User: The target is a methyltransferase domain-containing protein from Pseudomonas, and the sequence used may be just one domain of it.
Target sequence: MDRQDFHRATRGAPPHPSLLQVLEHWHDAPGLALDLGCGSGRDTHELLRRGWRVLAIDSNAAGLRHLTEGLPTGQAERLRTRCERFQDTALPNAQLINSSFALPFCPPADFPRLWQGIEAALERGGLFAGHFFGERDQWQGRDGMSFHTREAAQALFQGWETLRFEEHEWQGKTAVGGIKHWHIFAVVARRA
Starting binder: DREEELEELFREFKEFQRELREFQEEYRRRRGDGEDDEEYRRKMRRYHFMMYVLEREYNRLEQ

Structure prediction before any mutation:
């Protein structure tokens, strides 16, 4: 199977509901949004469709190529991409930072620096939508992945206005077969 | 084998997409309007979590 088929398939999937939820709290003209770990661009495309300027960051070049293909001229003009790890990218000031299930794939040694960068880049009153693996997720202990207790995840947003903090824990299918125990925090917040 | 893992992840992603479409179609037939149903929205979010995680794992291994 051609690896490009994967990127084409993911490109057509709908945006994450957390992105739609955070956008309900934005009442001004669209500004700059950062899409950290954008993949083939499901969330980036939604932001562009809504008039945002987007800086889309992912280390996978094939996904970024599929993200940019065939965009309407107006959307293409508002998009910039960077092919690098998002924890290594100097983040510009932004009004929205979206990261659909990408932050857990930041190595633990890099995570504090990444979070400091996110806090510094997001303007006061700006919005964040993102996801974390909890400590009871079955993948807990995997090299290169970051996990948080509920308390640690909440502490990242100390001083923020937490608009939505969801904890999900369930048994569900995995790519490697069988049932995986999932433990996830989904957060929508406004920087104070 | 990395290639085998990538193919397996892709197969599972396509299976989740199919299941999501079938779930959405079944729900529409039963409800007729798709208005606020916390159970529906919770299941929809979980499908999204699983598909995004598969995409991230695929992209990580592909590199």
């Amino acid at each position: 199977m051609d690896r490009q088929d994967f990127h084409r398939a993911t490109r057509g999937a709908p945006p994450h509901p957390s992105l739609l939820q955070v956008l309900e709290h934005w009442h001004d003209a669209p500004g700059l949004a950062l899409d950290l770990g954008c993949g083939s661009g499901r969330d980036t495309h939604e932001l562009l469709r809504r008039g945002w300027r987007v800086l889309a960051i992912d280390s996978n070049a094939a996904g970024l190529r599929h993200l940019t293909e065939g965009l309407p001229t107006g959307q293409a003009e508002r998009l910039r991409t960077r092919c690098e790890r998002f924890q290594d990218t100097a983040l510009p000031n932004a009004q929205l930072i979206n990261s659909s299930f990408a932050l857990p794939f930041c190595p633990p040694a890099d995570f504090p620096r990444l979070w400091q960068g996110i806090e510094a880049a997001l303007e006061r009153g700006g919005l964040f939508a993102g996801h974390f693996f909890g400590e009871r997720d079955q993948w807990q202990g995997r090299d290169g992945m970051s996990f948080h207790t509920r308390e640690a995840a909440q502490a990242l947003f100390q001083g923020w206005e937490t608009l939505r903090f969801e904890e999900h824990e369930w048994q569900g299918k995995t790519a490697v077969g069988g049932i995986k125990h999932w433990h996830i925090f989904a957060v929508v917040a406004r920087r104070a | 084998d990395r290639e085998e893992e990538l193919e397996e992840l892709f197969r599972e992603f396509k299976e989740f997409q199919r299941e999501l479409r079938e779930f959405q179609e079944e729900y529409r037939r039963r409800r007729g309007d798709g208005e606020d149903d916390e159970e529906y929205r919770r299941k929809m979010r979980r499908y999204h979590f699983m598909m995004y995680v598969l995409e991230r794992e695929y992209n990580r291994l592909e590199q």
Every structure and every binding outcome discussed here comes from computer models; none of it is an experimental finding. The first trial makes two edits on the binder's second helix, R46Y and E62Y. R46 lies against the target's W170. E62 rests on the target's R3 and hydrogen-bonds to its H7 and N60. Is the double variant predicted to strengthen or weaken binding?

Expert: Predicted to weaken it, by a large margin, so the starting design stays the best so far. The model finds no reliable placement for either tyrosine, so there are no new contacts to compare. A likely factor is that tyrosine at 62 gives up the negative charge that sits beside the target's R3, but the two edits can't be separated.

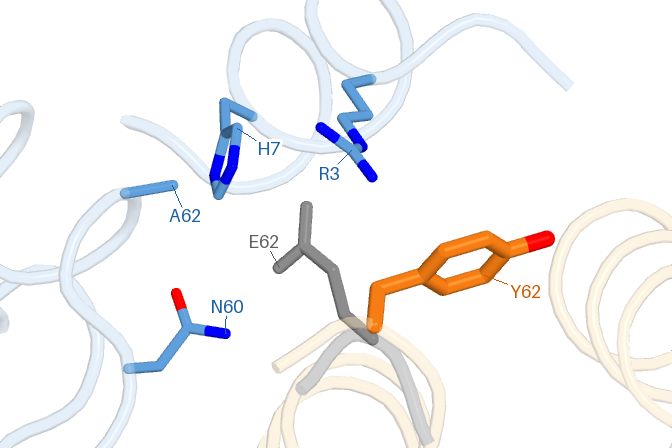
Close-up of E62Y, with the old side chain in gray, the new one in orange and the target's R3, H7, N60 and A62 in blue. Throughout, dashed lines are the polar contacts of just the one model drawn; the description keeps to bonds found in a majority of the models.

User: The second trial pairs L9V on the first helix with F49M on the second. L9 touches the target's A175. F49 sits among the target's H16, F101, H168, W170, I184 and A186. For predicted binding, is this pair an upgrade or a downgrade?

Expert: An upgrade, by prediction, and both edits are carried forward. V9 has no lasting contact with the target. M49 keeps F101, H168, W170 and I184 but lets go of H16 and A186. Nearby, the binder's R45 trades its salt bridge with the target's E166 for contact with H168. Perhaps a slimmer, still greasy side chain suits the pocket around 49, though the trial doesn't show which edit helps.

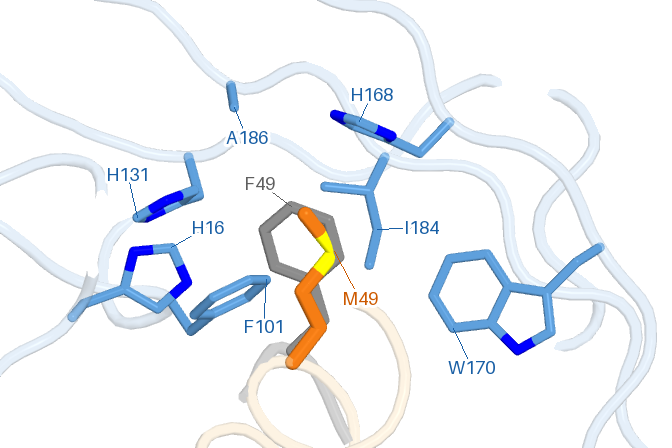
Close-up of F49M beside the target's H16, F101, H131, H168, W170, I184 and A186.

User: Next is R46P alone, in the middle of the second helix. R46 still lies against the target's W170. Does the model expect this edit to favour binding or disfavour it?

Expert: It disfavours it strongly in the prediction, and the best design so far is unchanged. P46 still touches W170, so that contact isn't what is missing. The losses are further along: M49 leaves H168, M50 leaves W170, and E57 loses its salt bridge with the target's R142. Proline fits poorly inside a helix, so a disturbed helix is the probable cause.

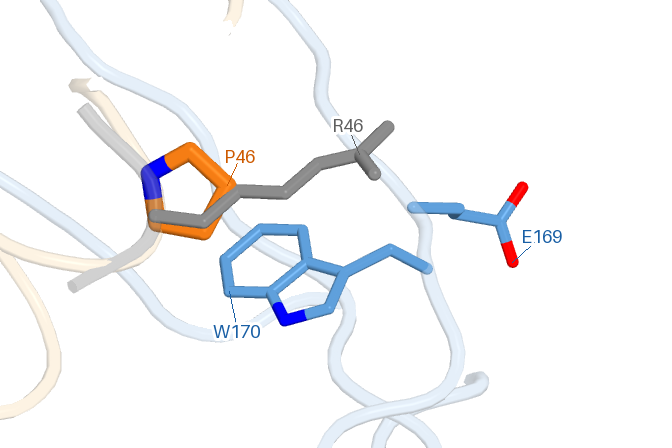
Close-up of R46P beside the target's E169 and W170.

User: The fourth trial shortens two side chains on the first helix: E7D and Q17N. E7 touches the target's M1, and Q17 only grazes its A9. Is this variant predicted to be worse at binding than the best design so far?

Expert: Yes, it is predicted to be worse, so neither edit is kept. D7 has only a marginal contact with M1, and N17 has no stable one. The binder's E12 also loses the target's T174, while F13 gains A9. Each edit keeps the chemistry but removes reach, which may be the problem; the pair doesn't say which position matters more.

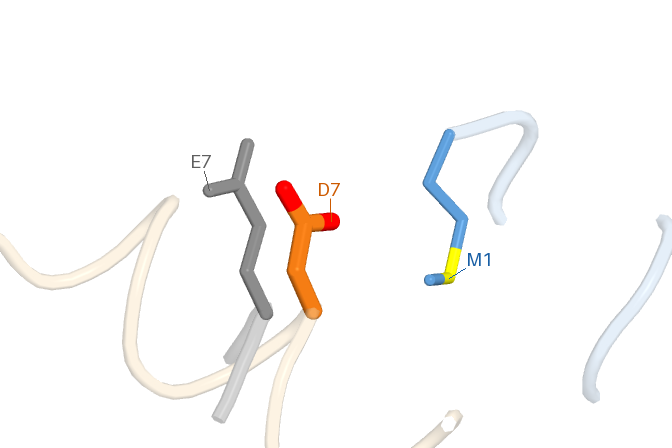
Close-up of E7D beside the target's M1.

User: Trial five goes larger, with V9F on the first helix and L54R on the second. V9 has no steady contact, and L54 just grazes the target's F6. Assume both are introduced. Is binding predicted to drop?

Expert: Yes, predicted to drop, and far. Yet the new residues touch more than the old ones did: F9 meets the target's F6, A175 and V176, while R54 lies on A175 and its side chain hydrogen-bonds to the backbone of T174 and A175. Elsewhere, E7 loses M1 and F10 swaps D5 for D2. The contacts don't explain so large a loss. The best design so far keeps V9 and L54.

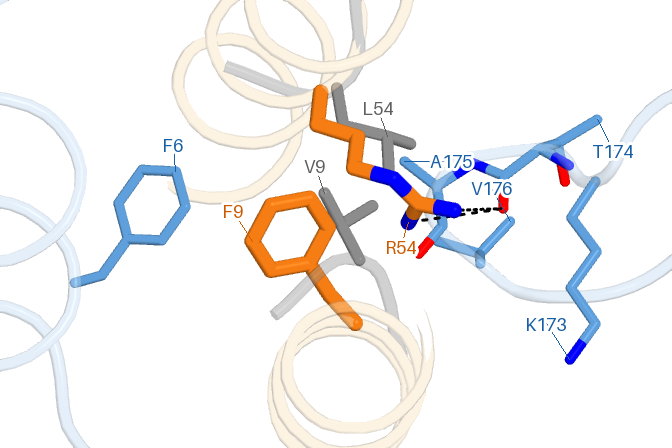
Close-up of V9F and L54R beside the target's F6, K173, T174, A175 and V176.

User: Now two tyrosines on the second helix become basic: Y52K and Y58R. Y52 touches the target's H16, R42, S100 and F101, and its side chain hydrogen-bonds to D43 and to the backbone of H16. Y58 lies on the target's F6. Is this predicted to strengthen or weaken binding?

Expert: To weaken it greatly; the best design so far stands. Neither new side chain can be placed with confidence, so its contacts are unknown. One plausible reason is charge: K52 would arrive close to the target's R42, and positive charges repel. The trial can't divide the blame between the two positions.

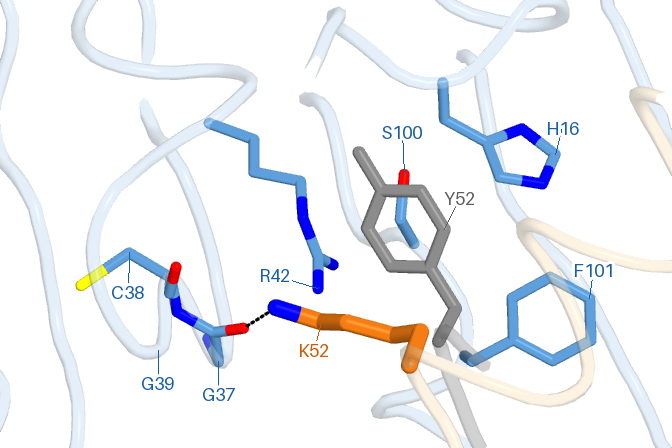
Close-up of Y52K beside the target's H16, G37, C38, G39, R42, S100 and F101.

User: Trial seven combines M49F, which restores the original phenylalanine, with Y52G. M49 touches the target's F101, H168, W170 and I184; Y52 has the contacts just described. Is the pair an upgrade or a downgrade in predicted binding?

Expert: Neither; it is predicted to be a sideways move, and the best design so far keeps M49 and Y52. F49 holds the same four residues and adds A186. G52 has only slight contact with H16 and F101, but the binder's R56 gains a salt bridge with the target's D58. A gain and a loss may be cancelling here, which this pair alone can't show.

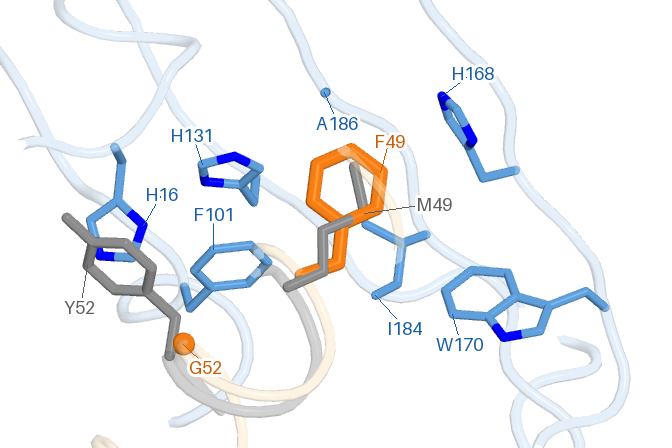
Close-up of M49F and Y52G beside the target's H16, F101, H131, H168, W170, I184 and A186.

User: What about E8K on the first helix with R60K on the second? E8 has no steady contact. R60 lies on the target's F105, with its positive charge near that of the target's R142. Does the pair favour predicted binding or disfavour it?

Expert: It is predicted to disfavour it, heavily, so both edits are dropped. K8 only skims the target's A175, and K60 has no dependable contact, so F105 loses its partner. E12 also leaves T174. Lysine keeps the positive charge at 60 without keeping the contact, which may contribute, but the effect of E8K is not isolated.

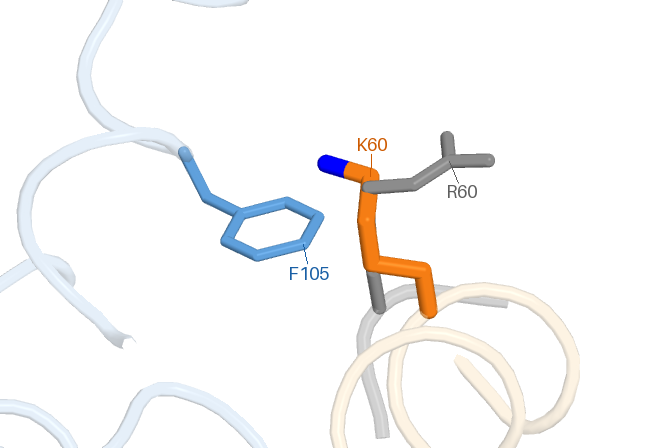
Close-up of R60K beside the target's F105.

User: Trial nine is a single charge reversal on the second helix, E57R. E57 forms a salt bridge with the target's R142. Is the variant predicted to bind worse than the best design so far?

Expert: No, it is predicted to be about equivalent, and E57 stays. R57 gives up the salt bridge and puts a like charge near R142, but it also lies against the target's F105 and W139. The new contact with those aromatic rings probably offsets the lost charge pairing.

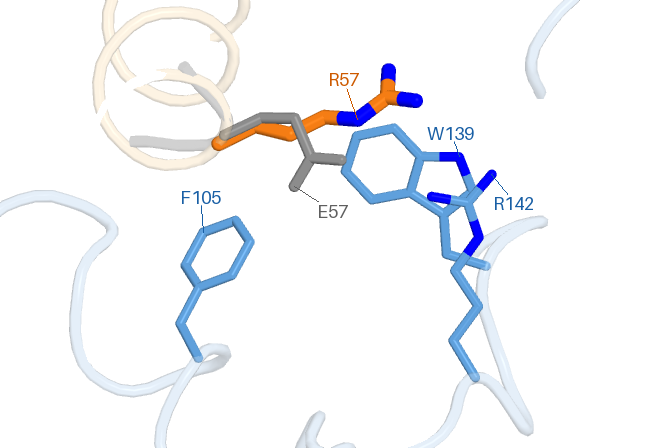
Close-up of E57R beside the target's F105, W139 and R142.

User: Trial ten tests Y52G by itself, with M49 left in place. Y52 still touches H16, R42, S100 and F101 and hydrogen-bonds to D43 and the backbone of H16. Assume the edit is introduced. Is binding predicted to drop?

Expert: No, it's predicted to rise, and Y52G joins the best design so far. G52 itself makes only slight contact with H16 and F101. The binder's R56 changes instead: it gains a salt bridge with the target's D58 and contact with G37, while losing a hydrogen bond to the backbone of S100. Removing the bulky tyrosine may give R56 room for this. Compared with trial seven, the result also suggests that methionine serves better than phenylalanine at 49 when G52 is present.

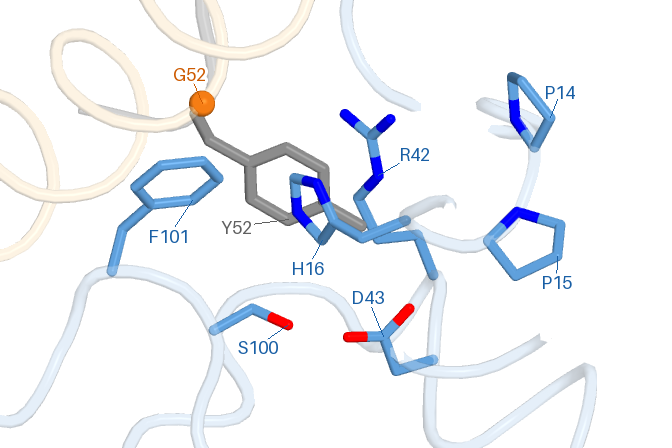
Close-up of Y52G beside the target's P14, P15, H16, R42, D43, S100 and F101.

User: The eleventh trial makes F16Y on the first helix and R60E on the second. F16 lies on the target's K173. R60 touches F105 and sits near the like charge of R142. Is the pair predicted to strengthen or weaken binding?

Expert: Predicted to strengthen it, so both edits are carried forward. The side chain of Y16 hydrogen-bonds to the backbone of K173. E60 keeps F105 and no longer sets a positive charge near R142. Added polarity at 16 and a better charge at 60 are both reasonable explanations, but the trial doesn't separate them.

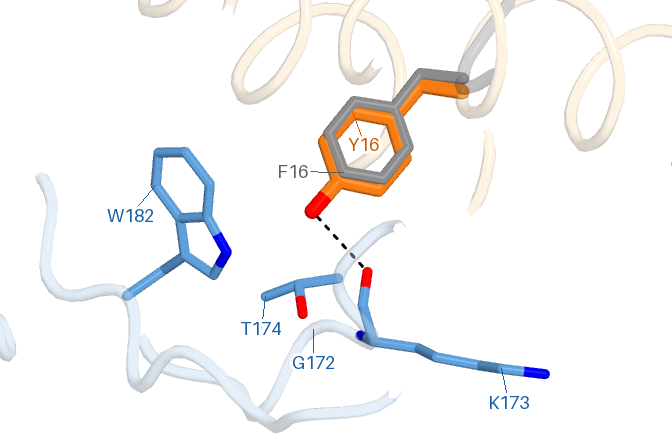
Close-up of F16Y beside the target's G172, K173, T174 and W182.

User: Next come R45Y and E60D, both on the second helix. R45 only brushes the target's H168, and E60 touches F105. In predicted binding, is this an upgrade or a downgrade?

Expert: A steep downgrade, by prediction; R45 and E60 stay. Y45 does find partners, touching the target's P17 and A186 and hydrogen-bonding to H131. D60, being shorter, has only faint contact with F105. R56 loses G37 and F101, and E62 loses N60. The shorter acid may play a part, but these contacts don't fully account for the size of the drop.

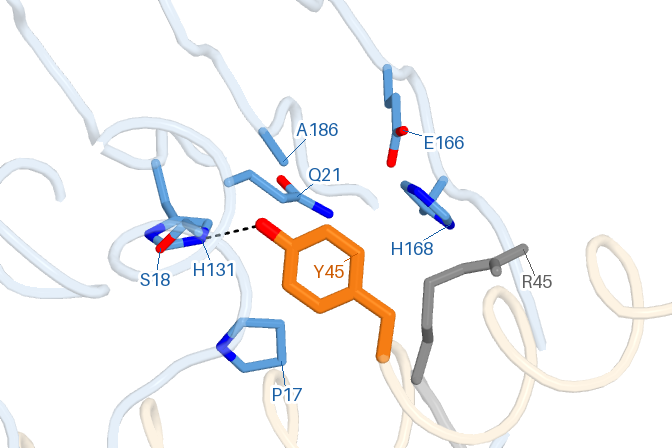
Close-up of R45Y beside the target's P17, S18, Q21, H131, E166, H168 and A186.

User: Trial thirteen changes neighbours on the second helix: E55I and R56H. E55 touches the target's F6 and T10 and forms a salt bridge with R42. R56 touches G37, F101, A102 and F105, pairs with D58, and hydrogen-bonds to the backbone of G37. Does the model say this favours binding or disfavours it?

Expert: It strongly disfavours it, so the best design so far is unchanged. Neither replacement has a trustworthy position in the model. Isoleucine has no charge to offer R42, and histidine is shorter than arginine, so lost charge pairing is a likely cause. How much each edit contributes is unknown.

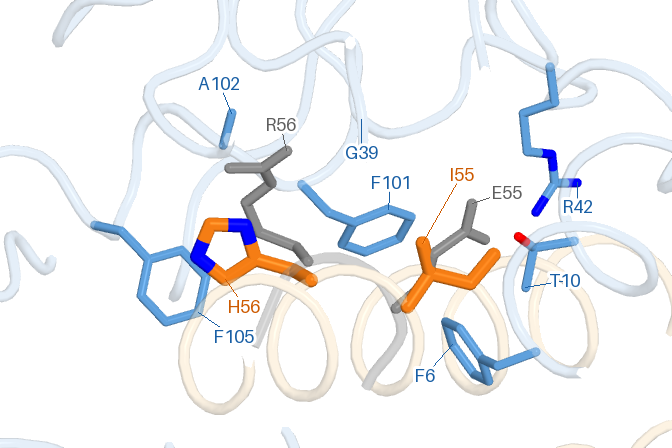
Close-up of E55I and R56H beside the target's F6, T10, G39, R42, F101, A102 and F105.

User: Now E8F on the first helix is paired with R46Q on the second. E8 has no steady contact, and R46 lies on the target's W170. Is the variant predicted to be worse than the best design so far?

Expert: No, it is predicted to be equivalent, and neither edit is adopted. F8 reaches the target's V176, and Q46 still lies on W170. Glutamine's long side chain probably suffices for that contact without a charge. The extra contact at 8 brings no visible gain.

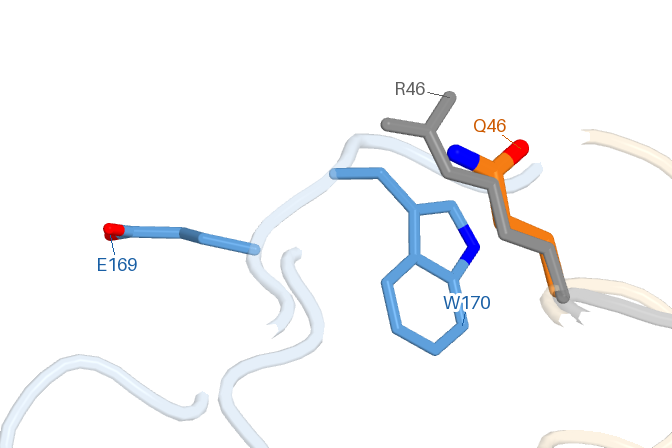
Close-up of R46Q beside the target's E169 and W170.

User: Trial fifteen is M51I, on the second helix, where M51 has no steady contact with the target. Assume it is introduced. Is binding predicted to drop?

Expert: No, predicted to stay about level, and M51 is retained. I51 comes only marginally near the target's R42. One greasy side chain replaces another at a spot that contributes little directly, so a small effect is unsurprising.

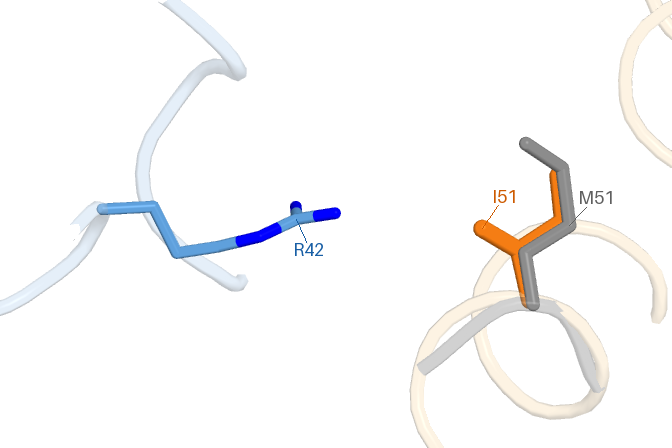
Close-up of M51I beside the target's R42.

User: And E5D, on the first helix? E5 has no steady contact either. Is it predicted to strengthen or weaken binding?

Expert: Neither; predicted binding stays about the same, and E5 is kept. D5 has no steady contact with the target. The charge is unchanged and nothing on the target is near enough to notice the shorter side chain, which probably explains the result.

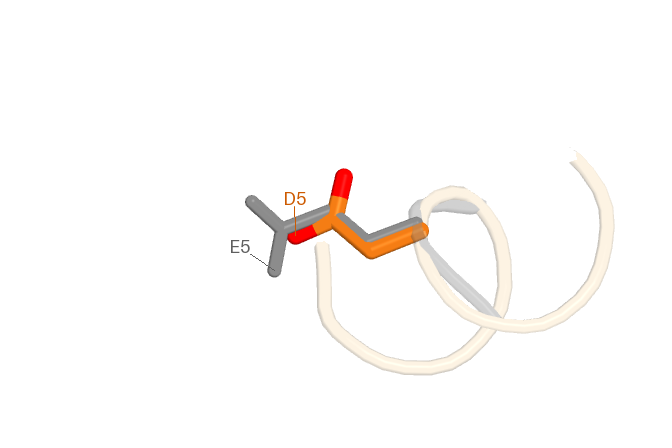
Close-up of E5D, with no target residue near enough to be drawn.

User: Trial seventeen leaves the helices for the loop between them: G34P. G34 has no steady contact with the target. Upgrade or downgrade in predicted binding?

Expert: Neither; the prediction is a sideways move, and G34 stays. P34 doesn't touch the target. The one change listed is far from the edit, where the binder's F10 loses the target's A9. The loop's distance from the target is the likely reason so little happens.

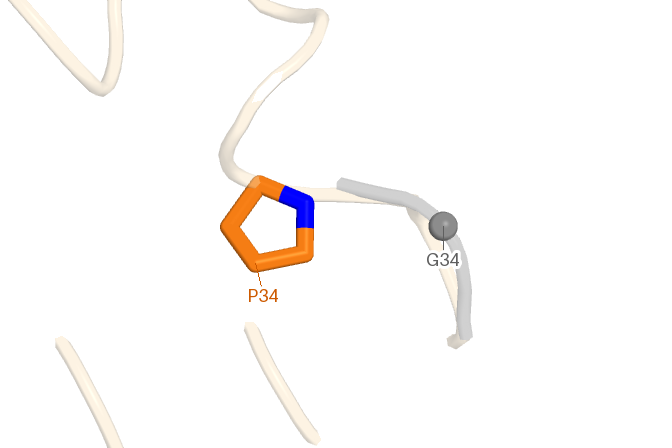
Close-up of G34P, with the old binder laid onto the new pose and no target residue near enough to be drawn.

User: Trial eighteen brings back E8F, now with N59S near the end of the second helix. E8 has no steady contact, and N59 hydrogen-bonds to the target's N60. Is the pair predicted to favour binding or disfavour it?

Expert: Neither, it seems; predicted binding is about the same, and the best design so far is unchanged. F8 again touches V176. S59 keeps a hydrogen bond to N60 and adds one from its own backbone, while R56 loses F101 and E62 loses N60. Serine is smaller but still polar, which may be enough here.

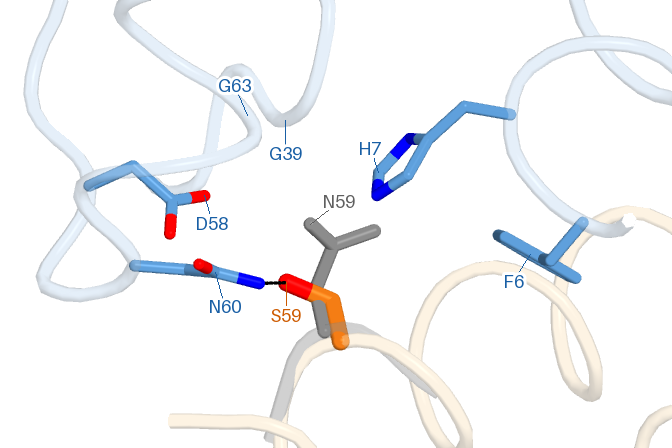
Close-up of N59S beside the target's F6, H7, G39, D58, N60 and G63.

User: Which design is the overall best, then?

Expert: The one carrying L9V, F16Y, F49M, Y52G and R60E. It is predicted to bind far better than the starting design.
Final binder: DREEELEEVFREFKEYQRELREFQEEYRRRRGDGEDDEEYRRKMRRYHMMMGVLEREYNELEQ

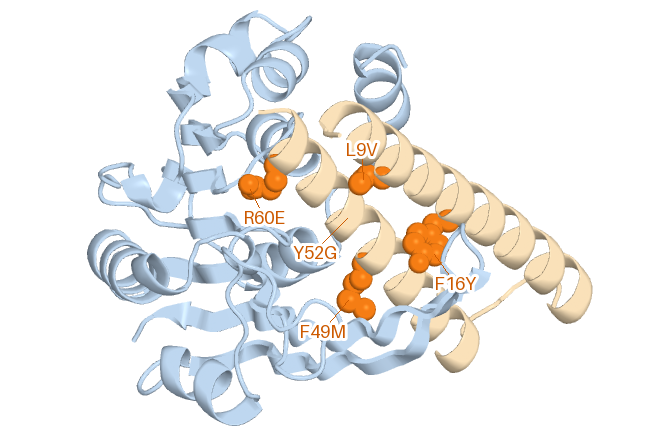
The whole final complex, with the target in pale blue, the binder in pale orange and the side chains that differ from the start as orange spheres.

User: What does this target want from a binder?

Expert: The predictions favor a greasy core on the second helix, ringed by well-matched charges. M49, M50 and V53 fill the core, meeting the target's F101, F133, W139, H168, W170, W182 and I184. At 49, methionine looks better than phenylalanine, at least beside G52. On the first helix, F10 and F13 cover the target's F6 and its neighbours.

Around that core, charge and reach matter. E3 faces R3, E55 faces R42, and R56 reaches D58. Replacing E55 and R56 together is predicted to be very costly, though their shares are unknown. Position 52 favors something small: glycine wins alone, while lysine appears only in a losing pair. At 60, glutamate belongs to a winning pair, and lysine and aspartate to losing ones, so a long acid is the cautious choice. Tyrosine at 16 shares its credit with that glutamate.

Some positions are forgiving. E57 and R57 are predicted to be about equal, and Q46 is tolerated alongside F8. Single edits at 5, 34 and 51 change little.

Avoid proline at 46, inside the helix. Be wary of shortening E7, or of replacing Y58 or E62, although those warnings come from paired edits. And don't judge by contact alone: F9 with R54, and Y45 with D60, gain new partners yet are predicted to bind far worse.